# Fitting a minibinder to the charged surface of PyrR

A binder for this site had to solve two chemical problems at once: cover a patch of hydrophobic side chains, and accommodate the arginines, lysines and aspartates around it. The target was the bifunctional protein PyrR from an unclassified Candidatus Melainabacteria organism. All structures and binding outcomes described here were computed, and none was measured.

Target sequence: MNVLLDSNELTKTLRRLAHEVIENYVDLNNLVIVGIVTRGEFLAKRLHDIILQIEKVDIPFGYLDVTLYRDDLDHRKSLKQSKPSTVPNIDNKNVLIVDDVLYEGRTVRAALDAIKDFGRPTSVKLLVLVDRGHRRLPISADFTGKNISTTPKQSIRVCLSEVDNKDSIEIQ

Starting binder sequence: SELEEIRENLSWVADYVLDWGEPSTFGFKSEEEYRLFEEYIEARLAGDEEGAEAIFEELLALMLRNQ

Folding the sequences together gives this model.
């Protein structure tokens, strides 16, 4: 296991992403942040808190469990995360989906399918902490923390203190 | 197969756009792929089945080459 970003670097990355979000949206009052369970949920909360600190805007946020929308989740660890999904009203809102790692795009596909059950947004954008490449779908992030090229044998692990007792981004 | 996976994924993307509009999260590997995708969507909306099918197969071949 090799540490690519430590706690300080992760904090700086999240603050940069928050500023990019603030600059991208014309009206933050129409933004809703939705984190993909598990680590996307905690990243979304952190982004919410940073934006509240900077802009004094309390952006509605929620979280989305996409397990039932994925047909390729046979890995035991991923299947052990259970919902609930809690998504604010997204009708005519700008939705920002937040996830920890973008890989093949299957999680994002599942999230886009799941969002349909909650309303009809004006726009949907994607923020990921890490883009590791290896896309199987034509999906990209609108906001990327780090682009980290990996081989198929390598993996990226995002550790968040909320669930992992530390903040880091690690490779294999 | 890789071709069948790319075809299924492209079909899902196209159906999403036709039903819900294009989210900015859809990103192709090249401008040529994106232009062909836009042409495909326009042909579908115009009811040009033969044109759409030809464009779809051209886009699919390009996406396979760009793997």
């Amino acid at each position: 296991m090799n540490v690519l970003l430590d706690s300080n670097e992760l904090t700086k990355t999240l603050r940069r992403l928050a500023h990019e979000v603030i600059e991208n949206y014309v009206d933050l009052n129409n933004l809703v942040i939705v984190g993909i369970v598990t680590r996307g949920e905690f990243l979304a909360k952190r982004l919410h808190d940073i934006i509240l600190q900077i802009e004094k805007v309390d952006i509605p946020f929620g979280y989305l469990d996409v397990t039932l929308y994925r047909d390729d989740l046979d890995h035991r660890k991923s299947l052990k995360q259970s919902k609930p999904s809690t998504v604010p009203n997204i009708d005519n809102k700008n939705v920002l989906i937040v996830d920890d790692v973008l890989y093949e795009g299957r999680t994002v596909r599942a999230a886009l399918d799941a969002i349909k059950d909650f309303g009809r947004p004006t726009s949907v954008k994607l923020l990921v902490l890490v883009d590791r490449g290896h896309r199987r779908l034509p999906i990209s992030a609108d906001f990327t923390g780090k682009n980290i090229s990996t081989t198929p044998k390598q993996s990226i692990r995002v550790c968040l203190s909320e669930v992992d007792n530390k903040d880091s981004i690690e490779i294999q | 197969s890789e071709l069948e996976e790319i075809r299924e994924n492209l079909s899902w993307v196209a159906d999403y756009v036709l039903d819900w509009g294009e989210p900015s999260t859809f990103g192709f590997k090249s401008e040529e792929e994106y232009r062909l995708f836009e042409e495909y969507i326009e042909a579908r909306l115009a009811g040009d089945e033969e044109g759409a099918e030809a464009i779809f197969e051209e886009l699919l071949a390009l996406m396979l080459r760009n793997q």

The binder had 67 residues, so every higher residue number below belongs to the target. Its first helix lay across the target helix bearing Arg109, Leu112, Asp113 and Lys116. The loop that followed reached a target strand at Lys125 and a target loop around Pro138. Each variant was built from, and compared with, the working design, meaning the best one so far.

## The first helix and its loop

The first variant combined D19W, S24H and G27W. Binder Asp19 had hydrogen-bonded through its backbone to target Arg120, Ser24 to Asp142, and Gly27 to the backbone of Pro138. In our computational screen, the combination was predicted to weaken binding. No reliable pose emerged, though a tryptophan may simply not have fitted where glycine approached the target so closely.

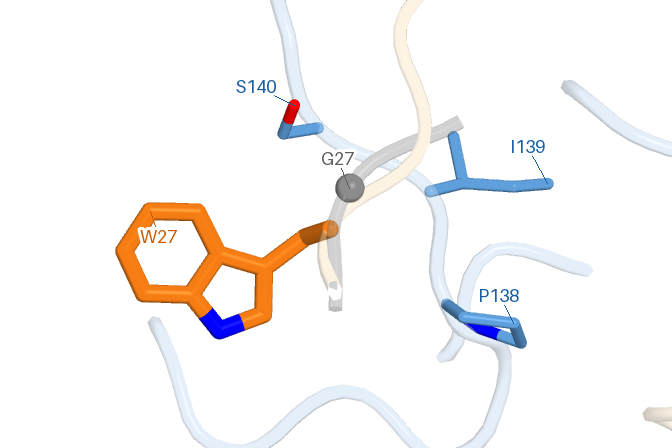
G27W beside target Pro138, Ile139 and Ser140, with the old side chain gray, the new one orange and target residues blue. The close-ups each come from a single predicted structure, whose polar contacts are dashed; the text follows the consensus of the predictions, so the two can differ.

E5P and F26D replaced binder Glu5, which had paired with Arg106, and Phe26, which had rested against Leu112 and Ile139. In silico, affinity fell far below that of the working design. The binding mode was uncertain, but proline can disrupt a helix, and a carboxylate is costly to bury among hydrocarbons.

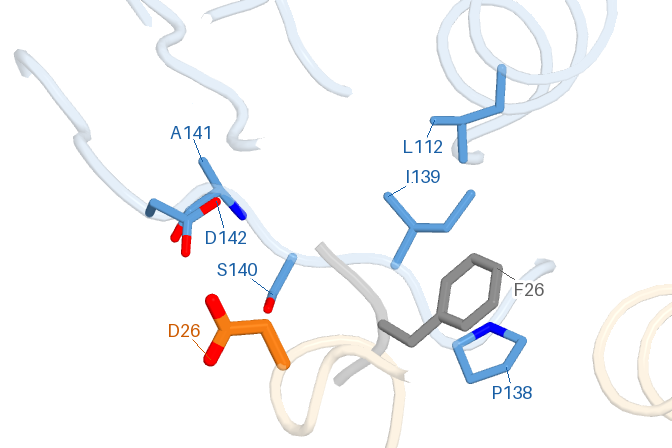
F26D laid onto the earlier design's pose, near target Leu112, Pro138, Ile139 and Ser140.

Next came N9V, W12D and S24N. Binder Asn9 had hydrogen-bonded to Arg109 and the Arg136 backbone, Trp12 had covered Arg109, Leu112, Asp113 and Leu137, and Ser24 had bonded to Asp142. With these mutations, the binder was predicted to hold the target less firmly. Val9 touched Arg109, Leu137 and Pro138, and Asn24 met Lys125. Asp12 paired with Arg109 but sat near the like-charged Asp113, probably a poor exchange for a broad aromatic surface.

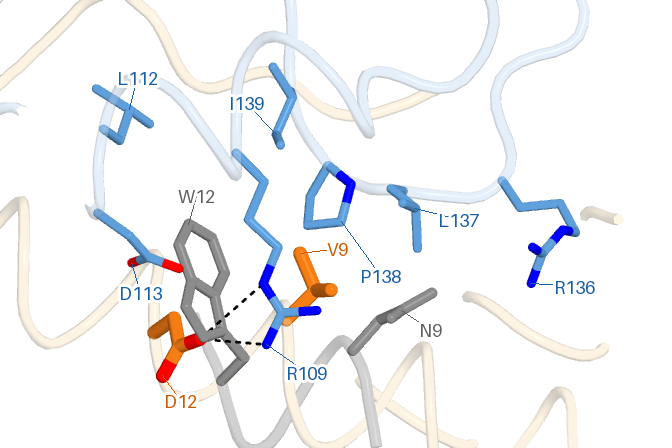
N9V and W12D near target Arg109, Leu112, Asp113 and Leu137.

W20L and S24D altered binder Trp20, which had lain against Lys116 and Arg120, and Ser24, the partner of Asp142. In the model, this variant engaged the target less strongly than the working design did. Leu20 kept both neighbors, and Asp24 gained a salt bridge to Lys125 and a backbone bond to Val124. However, binder Thr25 lost contact with Lys125 and Leu126, which may have offset those gains.

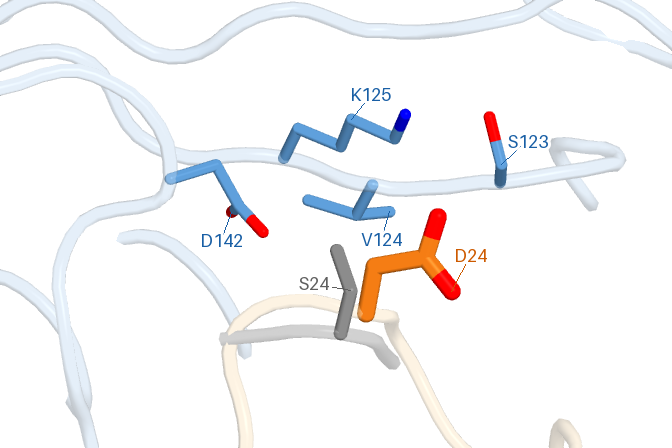
S24D beside target Val124, Lys125 and Asp142.

N9G, W20M and T25A changed binder Asn9 and Trp20, along with Thr25, which had touched Lys125 and Leu126 and bonded to the Ser140 backbone. Together they were predicted to strengthen binding greatly, and this variant became the working design. Gly9 only grazed the target, Met20 kept Lys116 and Arg120, and Ala25 kept the backbone bond. Binder Trp12 now reached Ile139, while Glu2 and Glu5 settled against Arg136, Glu5 having left Arg106. Smaller side chains may have let the binder seat better, although no single mutation could be credited.

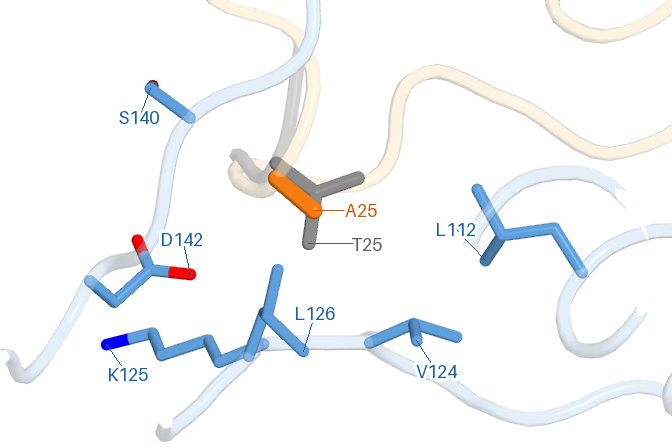
T25A near target Lys125, Leu126 and Ser140.

## The hydrophobic patch and its rim

I6Y and M63Y replaced binder Ile6, which had only brushed Arg136, and Met63, which reached Pro138 from the third helix. The variant's computed affinity declined relative to the working design. Tyr6 found Leu137 and Pro138, but Tyr63 made no lasting contact, and Trp12 lost Ile139. Bulk at the rim may have shifted the helix.

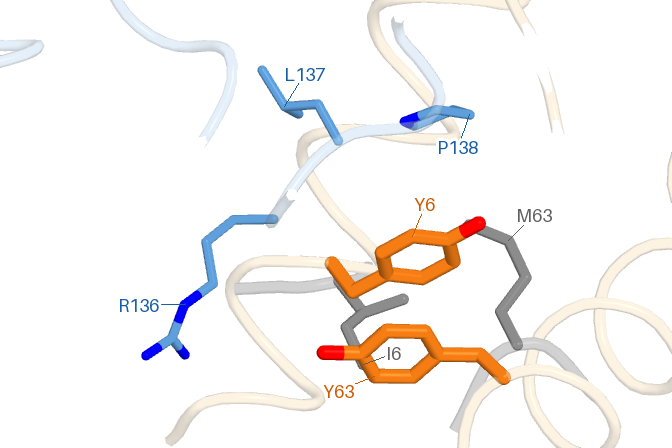
I6Y and M63Y near target Arg136, Leu137 and Pro138.

M20W and A25V enlarged binder Met20, which lay on Lys116 and Arg120, and Ala25, which bonded to the Ser140 backbone. With both, the modelled binder held the target less firmly. Trp20 kept the same neighbors and Val25 added Leu112, Lys125 and Leu126, but Trp12 lost Ile139 and Asp19 lost its salt bridge to Lys116. The added bulk apparently disturbed contacts nearby.

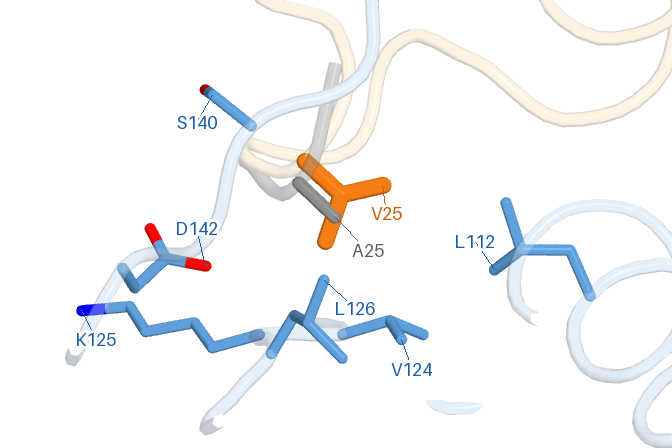
A25V among target Leu112, Lys125, Leu126 and Ser140.

W12Y and S24Q followed. Binder Trp12 had spanned Arg109, Leu112, Asp113 and Ile139, and Ser24 had bonded to Asp142 and the Val124 backbone. This variant was predicted to engage the target far less strongly. Tyr12 still hydrogen-bonded to Asp113 but missed Leu112 and Ile139, while Gln24 traded Asp142 for contact with Lys125. The smaller ring plausibly left the hydrophobic patch underfilled.

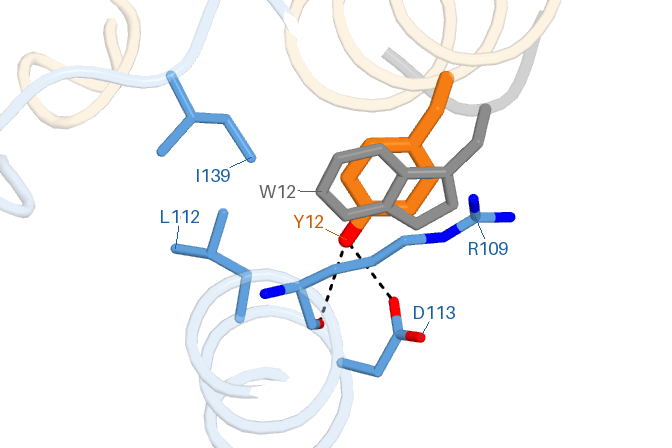
W12Y near target Arg109, Leu112, Asp113 and Ile139.

E2Q, E5D and F28M changed the binder's two glutamates paired with Arg136 and the phenylalanine resting on Pro138. In the screen, they were predicted to weaken binding sharply. Asp5 kept its salt bridge and Met28 still touched Pro138, but neutral Gln2 scarcely reached Arg136, and Trp12 lost Ile139. Both the missing charge and the missing ring could have contributed.

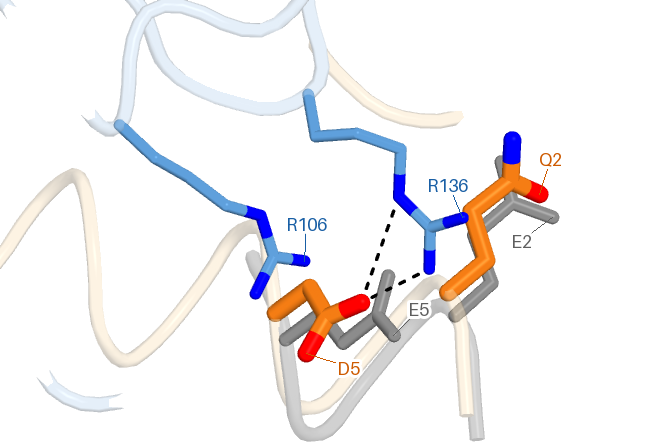
E5D and E2Q near target Arg106 and Arg136.

## The binder loop at the strand edge

S24Y and M63I replaced binder Ser24, bonded to Val124 and Asp142, and Met63, which touched Pro138. In silico, affinity declined. Tyr24 lay against Pro121 and Val124, and Ile63 lost steady contact. Binder Pro23 took over the backbone bond to Val124, and Ala25 lost its bond to Ser140, suggesting that the loop had slipped out of register.

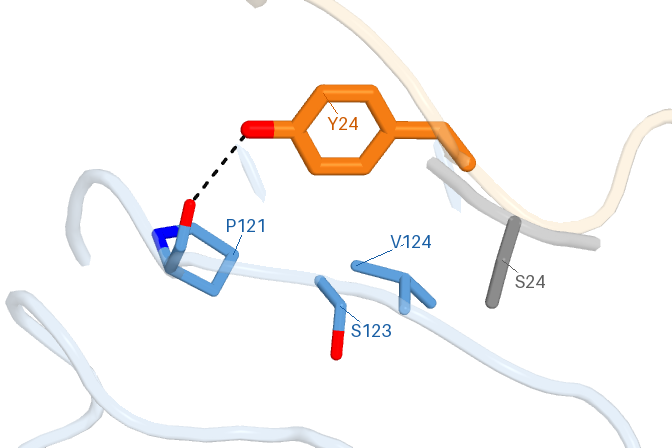
S24Y near target Pro121, Ser123 and Val124, with the old binder laid onto the new pose.

E2D and F26V shortened binder Glu2, paired with Arg136, and Phe26, which touched Leu112 and Ile139. With this pair, the binder was expected to hold the target much less firmly. Asp2 kept the salt bridge. Val26 made a backbone bond to Ser140 but reached neither hydrophobic partner, so the loss of the ring was the likelier cause.

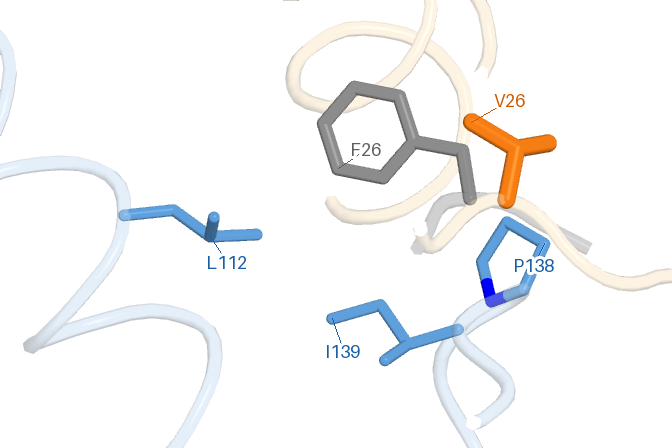
F26V near target Leu112, Pro138 and Ile139.

V13A and S24E altered binder Val13, which touched Pro138, and Ser24, bonded to Val124 and Asp142. In the model, this variant engaged the target more strongly, and it became the working design. Ala13 still met Pro138. Glu24 formed a salt bridge with Lys125, despite nearby Asp142, and Ala25 gained a backbone bond to Val124 and contact with Lys125. Asp24 had formed the same bridge in a variant that fared worse, so glutamate's reach, the smaller residue 13 or the earlier mutations may have made the difference.

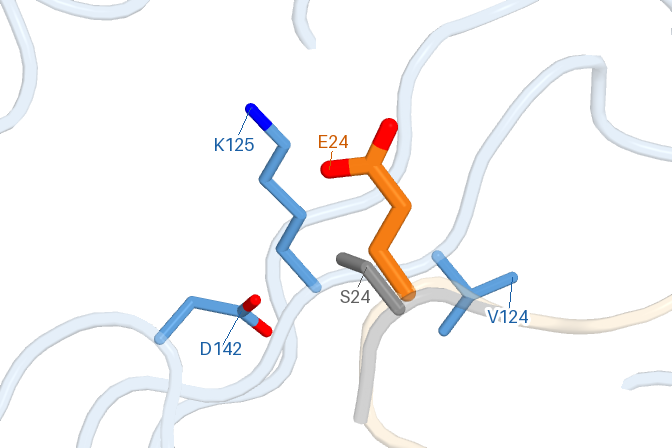
S24E beside target Val124, Lys125 and Asp142.

M20W and E24H replaced binder Met20, against Lys116 and Arg120, and Glu24, paired with Lys125. The screen predicted weaker binding. Trp20 additionally touched Gly119, and His24 lay against Lys125 and Asp142 without a salt bridge. Binder Asp19 also lost its bridges to Lys116 and Arg120, so lost charge pairing was a plausible explanation.

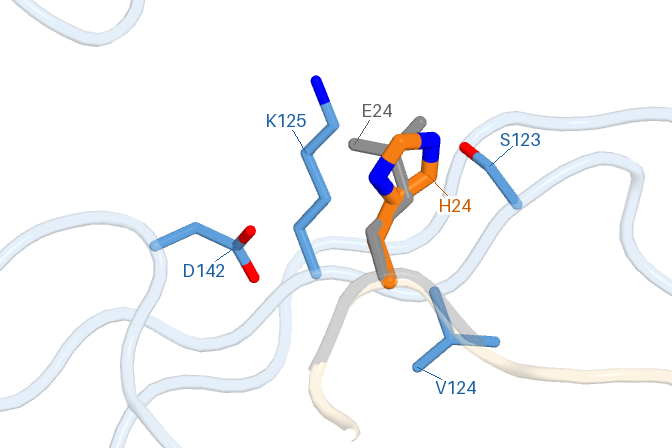
E24H near target Val124, Lys125 and Asp142.

## The helix face and its neighbors

W12E, Y16I and D19E changed binder Trp12 on the hydrophobic patch, Tyr16 against Leu112 and Lys116, and Asp19, paired with Lys116 and Arg120. Computed affinity dropped steeply. The complex could not be modelled with confidence, but stripping both rings from this face probably removed much of its buried surface.

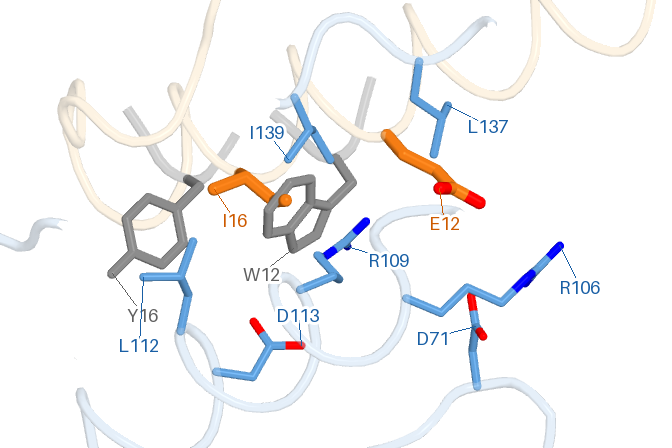
W12E and Y16I near target Arg109, Leu112, Asp113 and Ile139.

I6Y, A14S and E42A involved binder residues that had no steady contact with the target. With them, the binder was predicted to hold the target about as firmly, and the working design was retained. Tyr6 touched Arg136 and hydrogen-bonded to the Arg135 backbone, while Ser14 and Ala42 stayed clear. Such exposed contacts may gain little over contact with water. The result also pointed toward M63Y as the liability in the earlier I6Y variant, although the backgrounds differed.

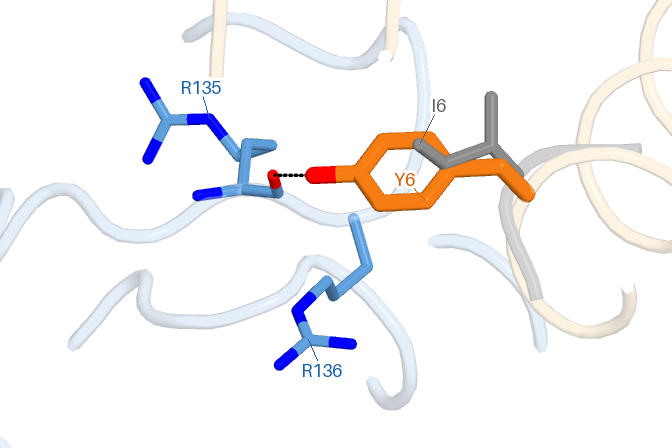
I6Y beside target Arg135 and Arg136.

D19E, A25P and Y34A replaced binder Asp19, paired with Lys116 and Arg120, Ala25, bonded to the backbones of Val124 and Ser140, and Tyr34, which lay off the interface. The modelled variant engaged the target far less strongly. Glu19 kept its bridges, and Ala34 made no contact. Pro25 touched Leu126 and kept the Ser140 bond but lost Val124, perhaps because proline has no amide hydrogen to donate. Removing Tyr34 might also have affected the binder's fold.

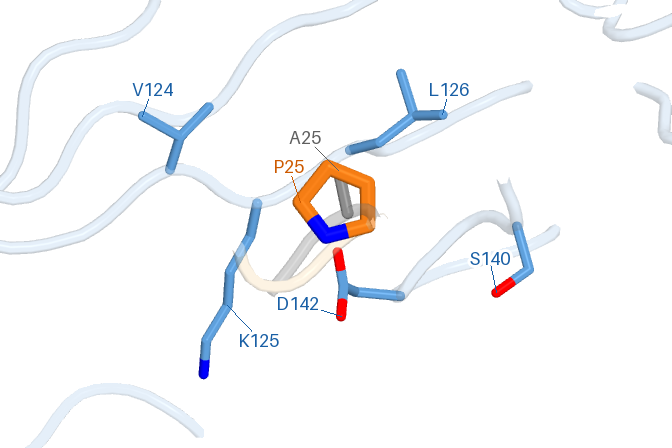
A25P near target Val124, Leu126 and Ser140.

Y16W, M20W and A25V enlarged binder Tyr16 and Met20, which flanked Lys116, and Ala25 at the strand edge. In the screen, they were predicted to weaken binding greatly. Both tryptophans kept the old partners, and Val25 reached Leu112 and Leu126. Yet Phe26 lost Leu112, and Asp19 lost its salt bridges, suggesting that the new side chains crowded out existing interactions.

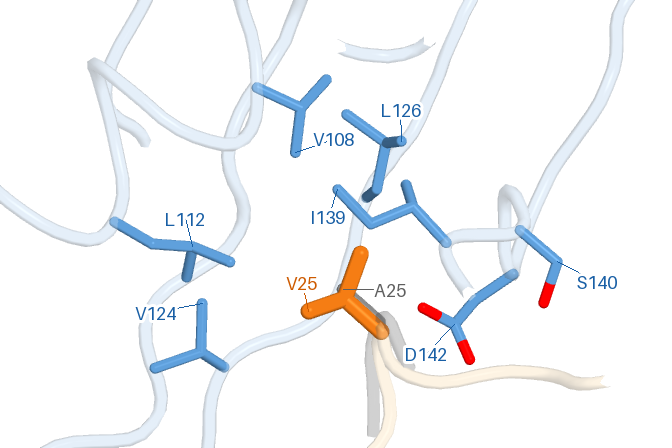
A25V among target Leu112, Val124, Leu126 and Ser140.

E2R, D19E and K29I changed binder Glu2, paired with Arg136, Asp19, paired with Lys116 and Arg120, and Lys29, which skimmed Arg135. In silico, affinity declined relative to the working design. Glu19 preserved its bridges, and Ile29 made no steady contact. Arg2 hardly touched Arg136, and replacing an attraction with a like charge was the likeliest cost.

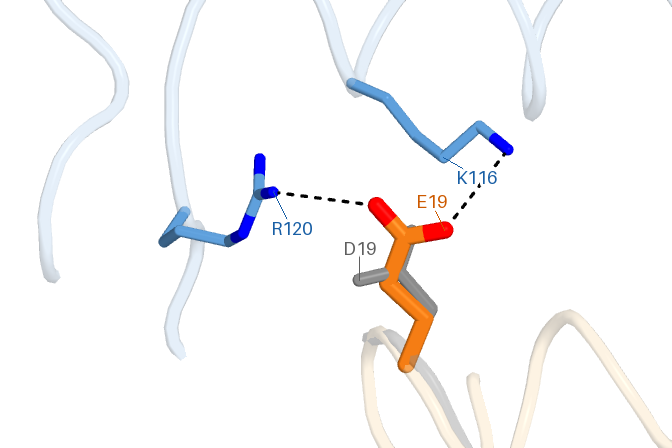
D19E beside target Lys116 and Arg120.

Y16R, D19N and G27W replaced binder Tyr16 on Leu112 and Lys116, Asp19 with its salt bridges, and Gly27, bonded to the backbones of Pro138 and Ile139. With these, the binder was predicted to hold the target far less firmly. No dependable pose was found. Positive charge near Lys116, loss of the acid and bulk in the loop were all possible causes.

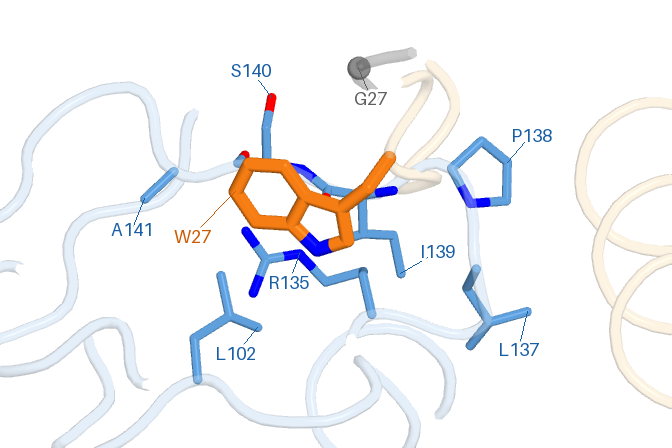
G27W laid onto the earlier design's pose, near target Leu137, Pro138, Ile139 and Ser140.

## What the target wants from a binder

The best design carried N9G, V13A, W20M, S24E and T25A. It was predicted to bind far more strongly than the starting binder, with a confidently modelled interface.

Final binder sequence: SELEEIREGLSWAADYVLDMGEPEAFGFKSEEEYRLFEEYIEARLAGDEEGAEAIFEELLALMLRNQ

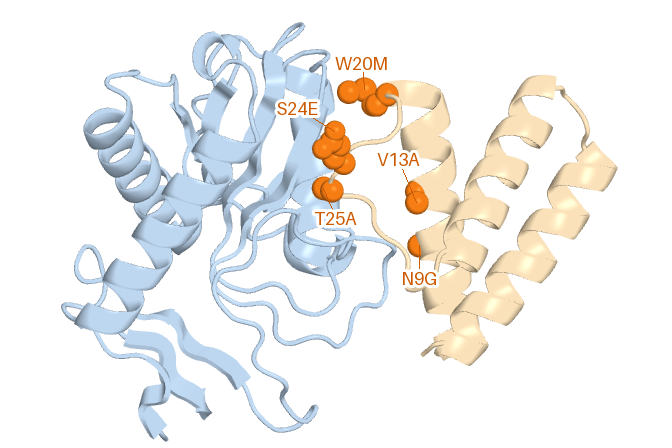
The whole final complex, with the target pale blue, the binder pale orange and side chains that differ from the start shown as orange spheres.

The predictions favored aromatic residues at the center: binder Trp12, Tyr16 and Phe26 around target Leu112, with Trp12 also reaching Ile139 and bonding to Asp113, and Phe28 against Pro138. Around them, they favored acids facing the target's basic residues: Glu2 and Glu5 at Arg136, Glu8 at Arg109, Asp19 at Lys116 and Arg120, and Glu24 at Lys125. Small residues suited binder positions 9, 13, 25 and 27, with Ala25 and Gly27 pairing backbone to backbone with the target, and flexible methionine suited position 20.

The predictions disfavored shrinking or charging the central rings, removing the charge at binder position 2, and placing tryptophan at 20 or 27 or valine or proline at 25. Because every variant combined mutations, these preferences remained inferences. Added contacts were often no guide to predicted affinity, especially when they came at the expense of existing salt bridges or backbone bonds.